A binder for this site on the ribosome-associated L7Ae-like protein from Clostridiaceae has to cover a nonpolar patch, where strands meet a helix, while negotiating a rim of mixed acidic and basic side chains. The binder here is a nanobody (VHH). All structures and outcomes below are computed predictions, and nothing has been measured in an assay.

Target sequence: MPEGDNQRVVGIKQTLKALKKYECKVVYIAKEADKHLVQPIIDLAESKAIEIVYMDTMKELGEFCRIDVGAAAALELK

Starting nanobody: QVQLQESGGGLVQPGGSLRLSCAASGTTRSFRYAGWYRQAPGKERELVASIDSVDRTFYAESVEGRFTISRDNVKNTLYLQMNSLKPEDTAMYYCRDYVGDSWGQGTQVTVSS

This is the structural model for those sequences.
Amino acid sequence: MPEGDNQRVVGIKQTLKALKKYECKVVYIAKEADKHLVQPIIDLAESKAIEIVYMDTMKELGEFCRIDVGAAAALELK
Amino acid sequence: QVQLQESGGGLVQPGGSLRLSCAASGTTRSFRYAGWYRQAPGKERELVASIDSVDRTFYAESVEGRFTISRDNVKNTLYLQMNSLKPEDTAMYYCRDYVGDSWGQGTQVTVSS
């Protein structure tokens, strides 16, 4: 049963794929991201009652998730 | 229906300490993903500290070692312990709950001789 810092998926397409395939702890969305690109992630996460954490910028999201680059979306697996 | 209320700000001398509190009322059950921000006059709002659901924390370089973010899940309260305060820490301080993207109204901290 995985826990800890290394259970992250980064990127819009990868986050959406993980939401469909795995049990997920939390989704991160950057508010500055193009809304139509992240809306499918938001919709699916809400339908599964997965918490959505909003950050202002892609840089802030990257820092919060401890990844080396900014990202429009990221996800933690359970 | 979540409302966030900061308290604990005030006037303090350099080297002093303050503890800010942010109480959630309504239906918020905990600060699972939360942070503190500050905004000084004429400057952009900046992240000061944040905390995630497993107590991993982040601190801005300017405050690391002096400030500590924490929470009390029983009281639904987020804290910022501020030690060794400097005049450049003078700002309006805001708490934020990232899940609902909610902000408090702010509490003023002024560090002055």

Numbering is sequential along each chain and follows no antibody scheme. Each step makes one swap in the running best, which at first is the starting design.

The first swap is Y98W in CDR3. The binder's Tyr98 rests against target Val53, Met55 and Phe64, and its backbone hydrogen-bonds to that of target Tyr54. The result is a large predicted loss. The variant has no reliable placement on the target, so its contacts cannot be read, but the indole may be too bulky for the space that the phenol fills.

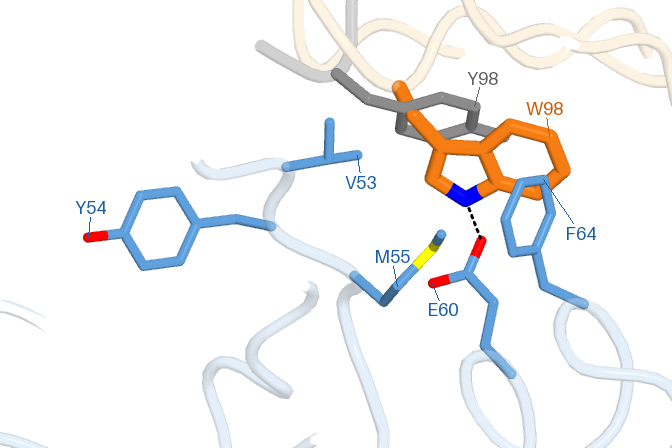
Y98W is shown with the old side chain in gray, the new one in orange, and target Val53, Tyr54, Met55, Glu60 and Phe64 in blue. Only one of the repeated predictions is pictured each time, with dashes for its possible hydrogen bonds; the text goes by what most predictions agree on, which may be fewer bonds.

D101F replaces a CDR3 aspartate that lies against target Lys31 and Tyr54 and forms a salt bridge with the lysine. A large predicted loss follows, and the binding mode becomes uncertain. Either the missing charge or the added ring could be responsible.

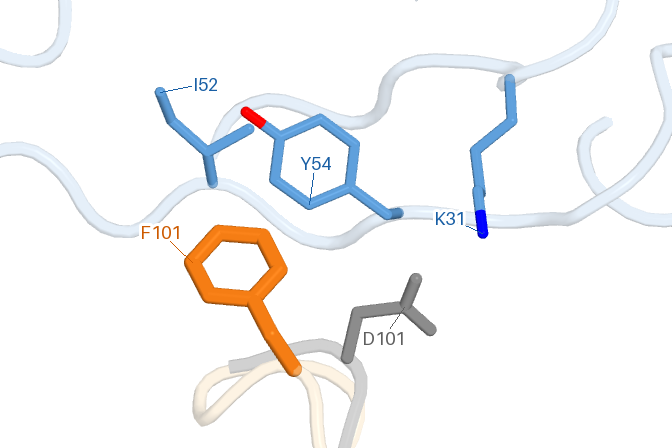
D101F is laid onto the earlier design's pose, beside target Lys31, Ile52 and Tyr54.

D101G removes the side chain of the same aspartate, the partner of target Lys31 and Tyr54. The predicted loss is again large, with no dependable model of the complex. Since a bulky residue and a minimal one both fare badly, the likely common cause is removal of the carboxylate that pairs with the lysine.

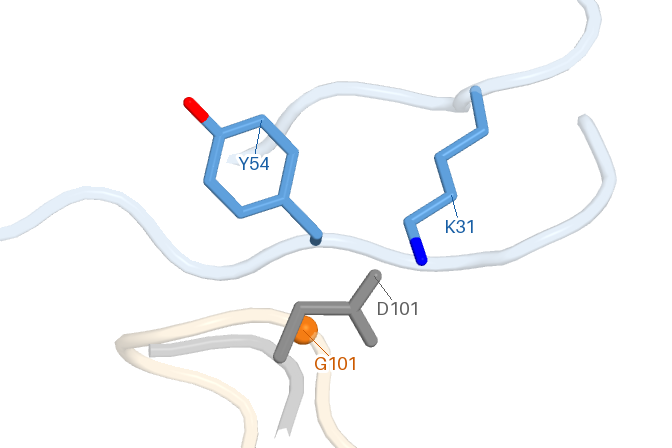
D101G is shown with target Lys31 and Tyr54.

In CDR2, R56W changes an arginine with mixed surroundings: it forms salt bridges with target Asp5 and Glu76, but sits near the like charges of target Arg8 and Arg66, pressing against the latter. This step gives a predicted loss. Trp56 keeps the contact with target Arg66 but neither salt bridge, and the binder's framework Arg45 loses its pairing with target Asp56. Relief from charge repulsion apparently does not cover these costs.

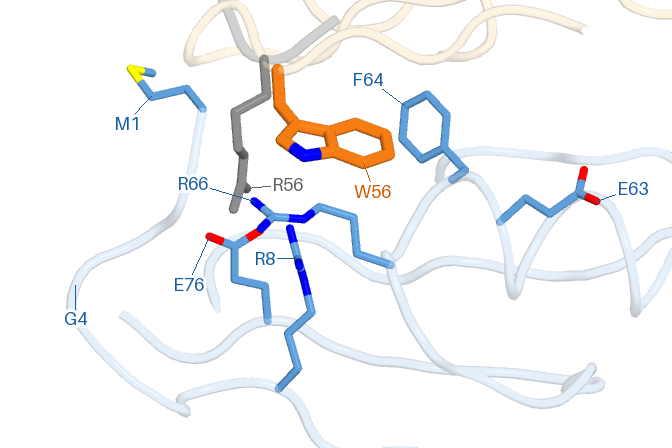
R56W is shown among target residues including Arg8, Phe64, Arg66 and Glu76.

R32G takes the side chain from a CDR1 arginine that lies along target Glu51 and pairs with its charge. The predicted loss is large, and the nanobody finds no well-defined position. Glycine offers neither packing nor a polar side chain, which suggests that the contact with this glutamate helps locate the binder.

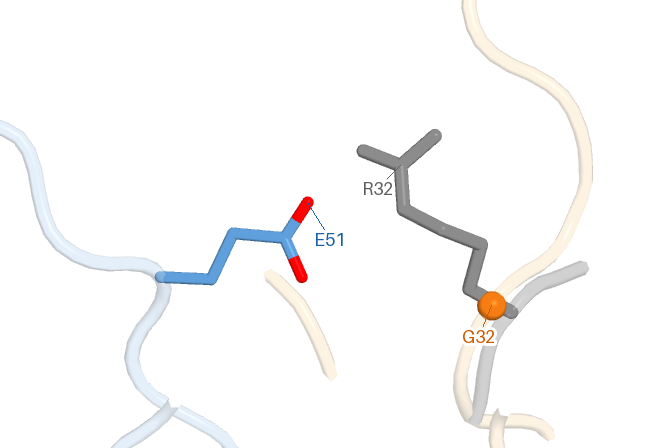
R32G is shown next to target Glu51.

R56Y returns to the arginine that bridges to target Asp5 and Glu76 close to target Arg8 and Arg66. It brings a predicted gain and becomes the running best. Tyr56 lies against target Arg66, which now forms a salt bridge with the binder's Asp52. Elsewhere, binder Arg32 loses its packing against target Glu51, and binder Arg45 its bridge to target Asp56. Tryptophan also removes the positive charge, so that alone cannot explain the gain. The smaller phenol may fit better, leaving the target arginine free to reach the aspartate.

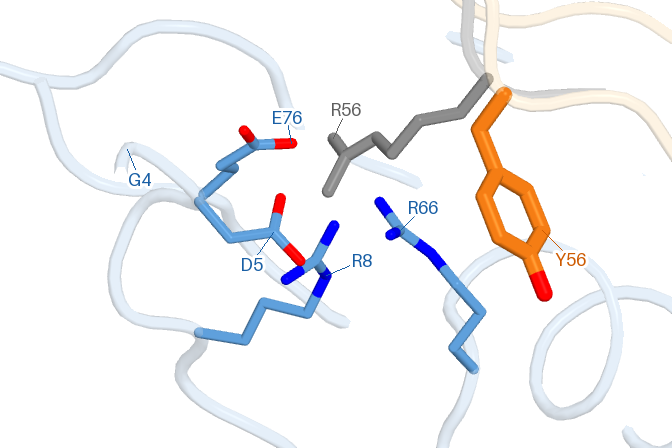
R56Y is shown with target Gly4, Asp5, Arg8, Arg66 and Glu76.

With Tyr56 carried forward, Y33F removes the hydroxyl from a CDR1 tyrosine that contacts target Val26, Val53 and Phe64. The outcome is a large predicted loss, without a trustworthy bound structure. The nonpolar contacts do not explain this, since phenylalanine keeps the ring. The hydroxyl may have a polar role that they do not reveal.

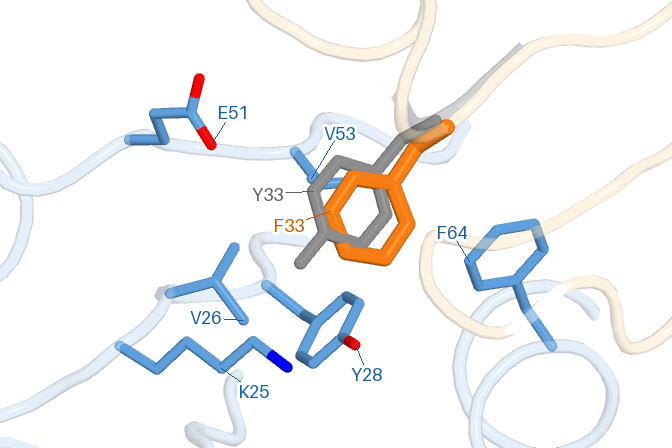
Y33F is shown with target Lys25, Val26, Tyr28, Glu51, Val53 and Phe64.

V99F enlarges a CDR3 valine that only grazes target Glu51, Ile52 and Val53. This produces a large predicted loss, and the complex is no longer modelled with confidence. Light contact need not mean spare room, and a phenyl ring may keep the loop from settling along the target strand.

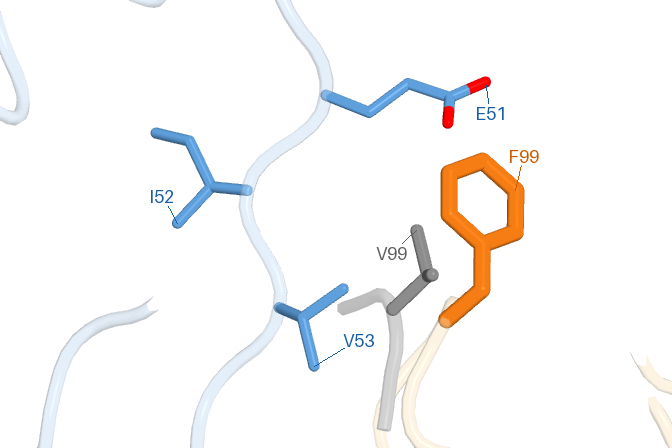
V99F is shown beside target Glu51, Ile52 and Val53.

Y98R puts a flexible cation in place of the ring that covers target Val53, Met55 and Phe64. The predicted loss is large. Arg98 keeps the backbone hydrogen bond to target Tyr54 and makes salt bridges with target Asp56 and Glu60, but gives up the nonpolar packing. Binder Tyr33 and Tyr37 gain hydrogen bonds to target Tyr28 and Asp56, respectively, while binder Tyr33, Ser50 and Asp52 lose their respective interactions with target Val26, Phe64 and Arg66. New polar contacts seem to be poor compensation for uncovering the hydrophobic patch.

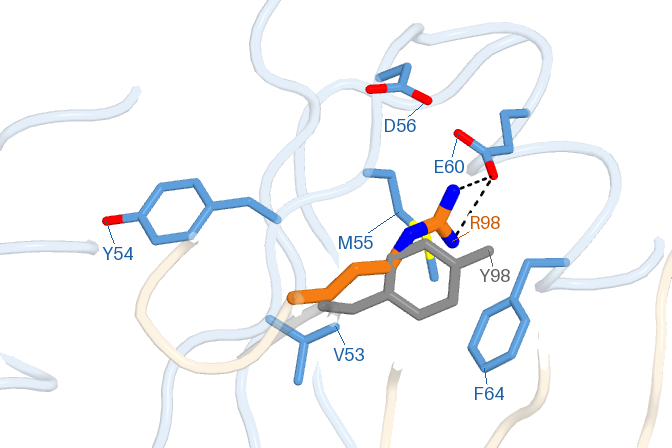
Y98R is shown with target Val53, Tyr54, Met55, Asp56, Glu60 and Phe64.

I51Y alters a CDR2 isoleucine with only marginal contact to target Phe64. A large predicted loss results, leaving no credible docked arrangement. This position usually faces into the nanobody's own core, so tyrosine may distort the loop, though the target contacts offer no explanation.

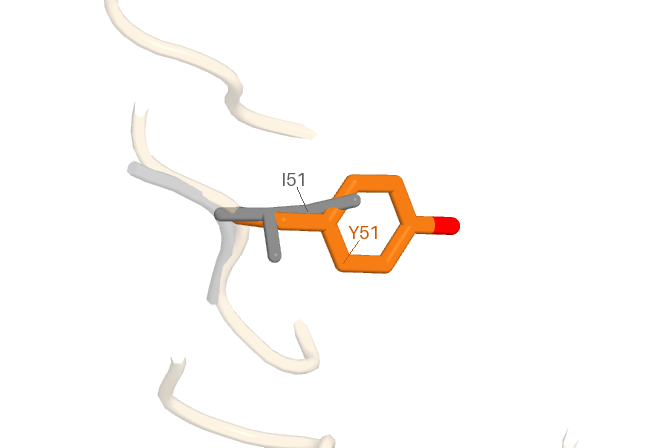
I51Y is shown alone, with no target residue close enough to be drawn.

V54D places a carboxylate in CDR2, where the valine just brushes target Lys25. The step yields a predicted gain, and the swap joins R56Y in the running best. Asp54 forms a salt bridge with that lysine, which probably outweighs the repulsion from nearby target Glu3 and Glu76.

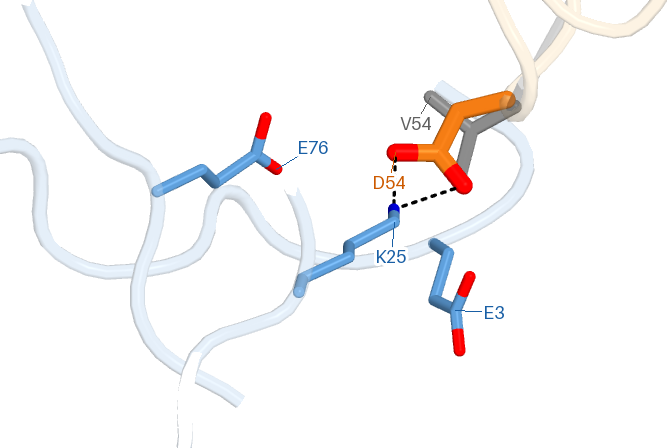
V54D is shown with target Glu3, Lys25 and Glu76.

G100N adds a side chain to a CDR3 glycine that lightly touches target Ile52 and Tyr54. It registers as a predicted loss. Asn100 makes no persistent contact with the target, and it may restrict a backbone shape that glycine adopts easily.

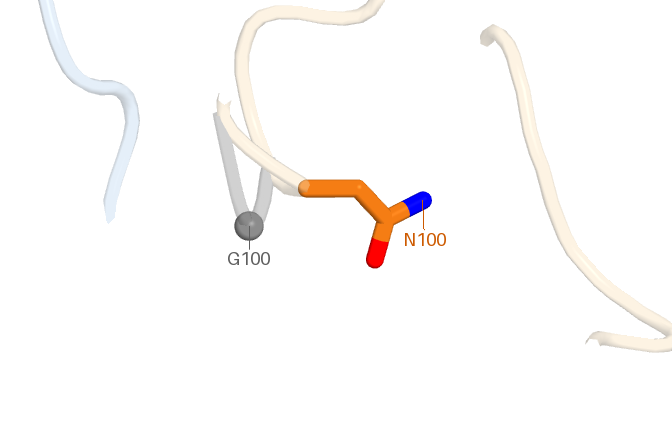
G100N is shown without target residues, as none is near enough to be drawn.

D54L exchanges the aspartate paired with target Lys25, near target Glu3 and Glu76, for a nonpolar residue of similar shape. The predicted loss is large. Leu54 only skims target Glu3, the salt bridge is gone, and binder Ser53 also loses its hydrogen bond to the lysine. Valine and leucine both trail aspartate, which points to charge pairing as the useful property here.

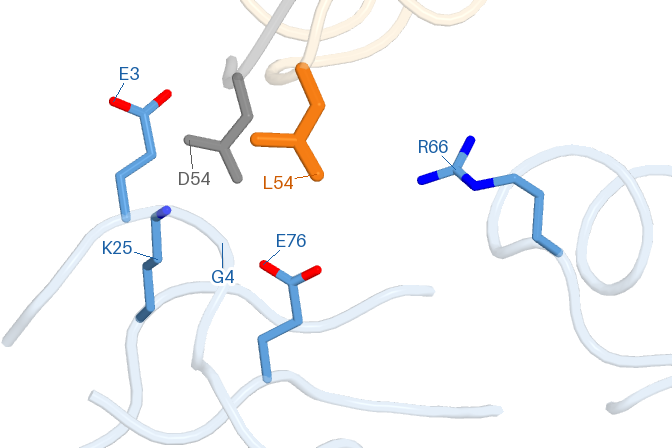
D54L is shown with target Glu3, Gly4, Lys25, Arg66 and Glu76.

F58R replaces a CDR2 phenylalanine that scarcely reaches Glu63 on the target helix. A predicted gain follows, and the swap is kept in the running best. Arg58 settles against the glutamate. No salt bridge is modelled, but a long, positive side chain plausibly suits this acidic edge better than a phenyl ring does.

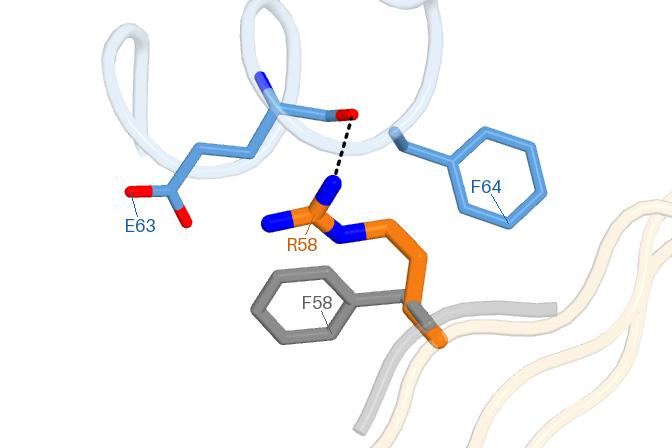
F58R is shown with target Glu63 and Phe64.

R32H shortens the CDR1 arginine, which in the running best both packs against target Glu51 and forms a salt bridge with it. The prediction is essentially unchanged, and Arg32 stays. His32 still lies against the glutamate and makes a hydrogen bond in place of the salt bridge. Set beside R32G, this suggests that packing plus a polar interaction is enough, even without a full charge.

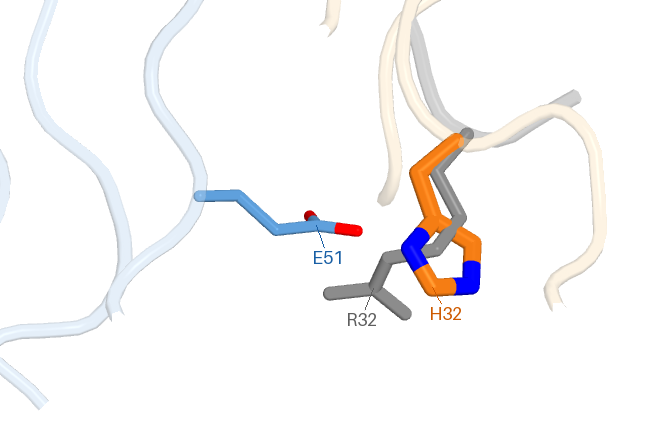
R32H is shown next to target Glu51.

Y33D substitutes a short acid for the ring that sits on target Val26, Val53 and Phe64. This causes a large predicted loss, and no reliable complex emerges. Burying a carboxylate against nonpolar residues is probably costly. Together with Y33F, the result suggests that this position needs the whole tyrosine, ring and hydroxyl alike.

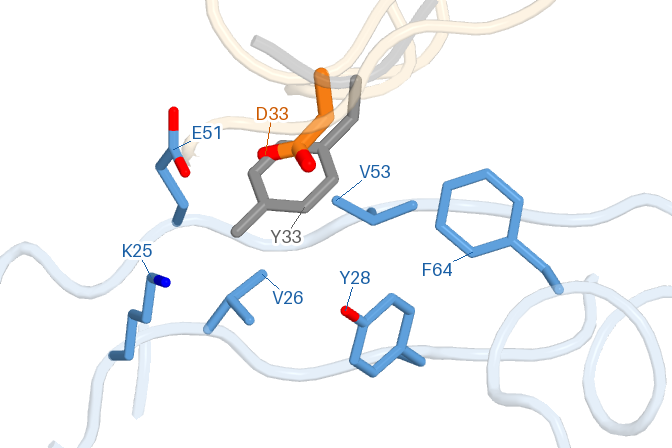
Y33D is shown with target Lys25, Val26, Tyr28, Glu51, Val53 and Phe64.

The best design overall carries R56Y, V54D and F58R, all in CDR2. It shows a large predicted gain over the start, and its interface is modelled with confidence.

Final nanobody: QVQLQESGGGLVQPGGSLRLSCAASGTTRSFRYAGWYRQAPGKERELVASIDSDDYTRYAESVEGRFTISRDNVKNTLYLQMNSLKPEDTAMYYCRDYVGDSWGQGTQVTVSS

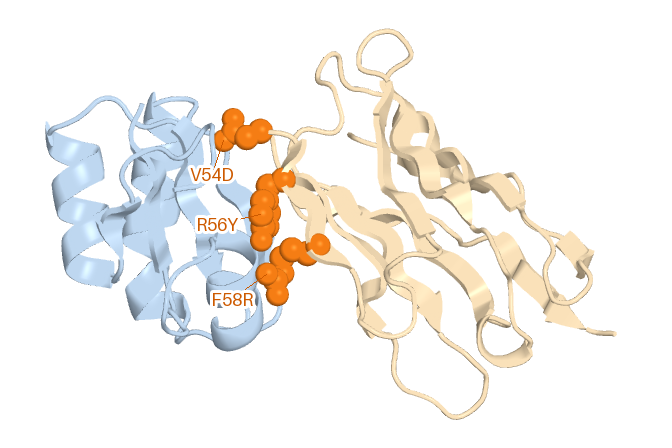
The whole final complex is shown with the target in pale blue, the binder in pale orange, and the side chains that differ from the start as orange spheres.

Against this target, the predictions favor tyrosines at binder positions 33 and 98, which together cover target Val26, Val53, Met55 and Phe64. They also favor a compact CDR3, with Val99 and Gly100 kept small. In the final model, the backbones of binder Tyr98 and Gly100 hydrogen-bond to those of target Tyr54 and Ile52.

Around that center, the predictions favor side chains matched to the local charge: aspartate at binder position 101 for target Lys31, aspartate at 54 for target Lys25, arginine or histidine at 32 for target Glu51, and arginine at 58 for target Glu63. At binder position 56, amid mixed charges and against target Arg66, they prefer tyrosine to either arginine or tryptophan. They disfavor bulkier residues at binder positions 51 and 98 through 101, charges in place of the central tyrosines, loss of the Tyr33 hydroxyl or the side chain at 32, and removal of either aspartate that faces a target lysine.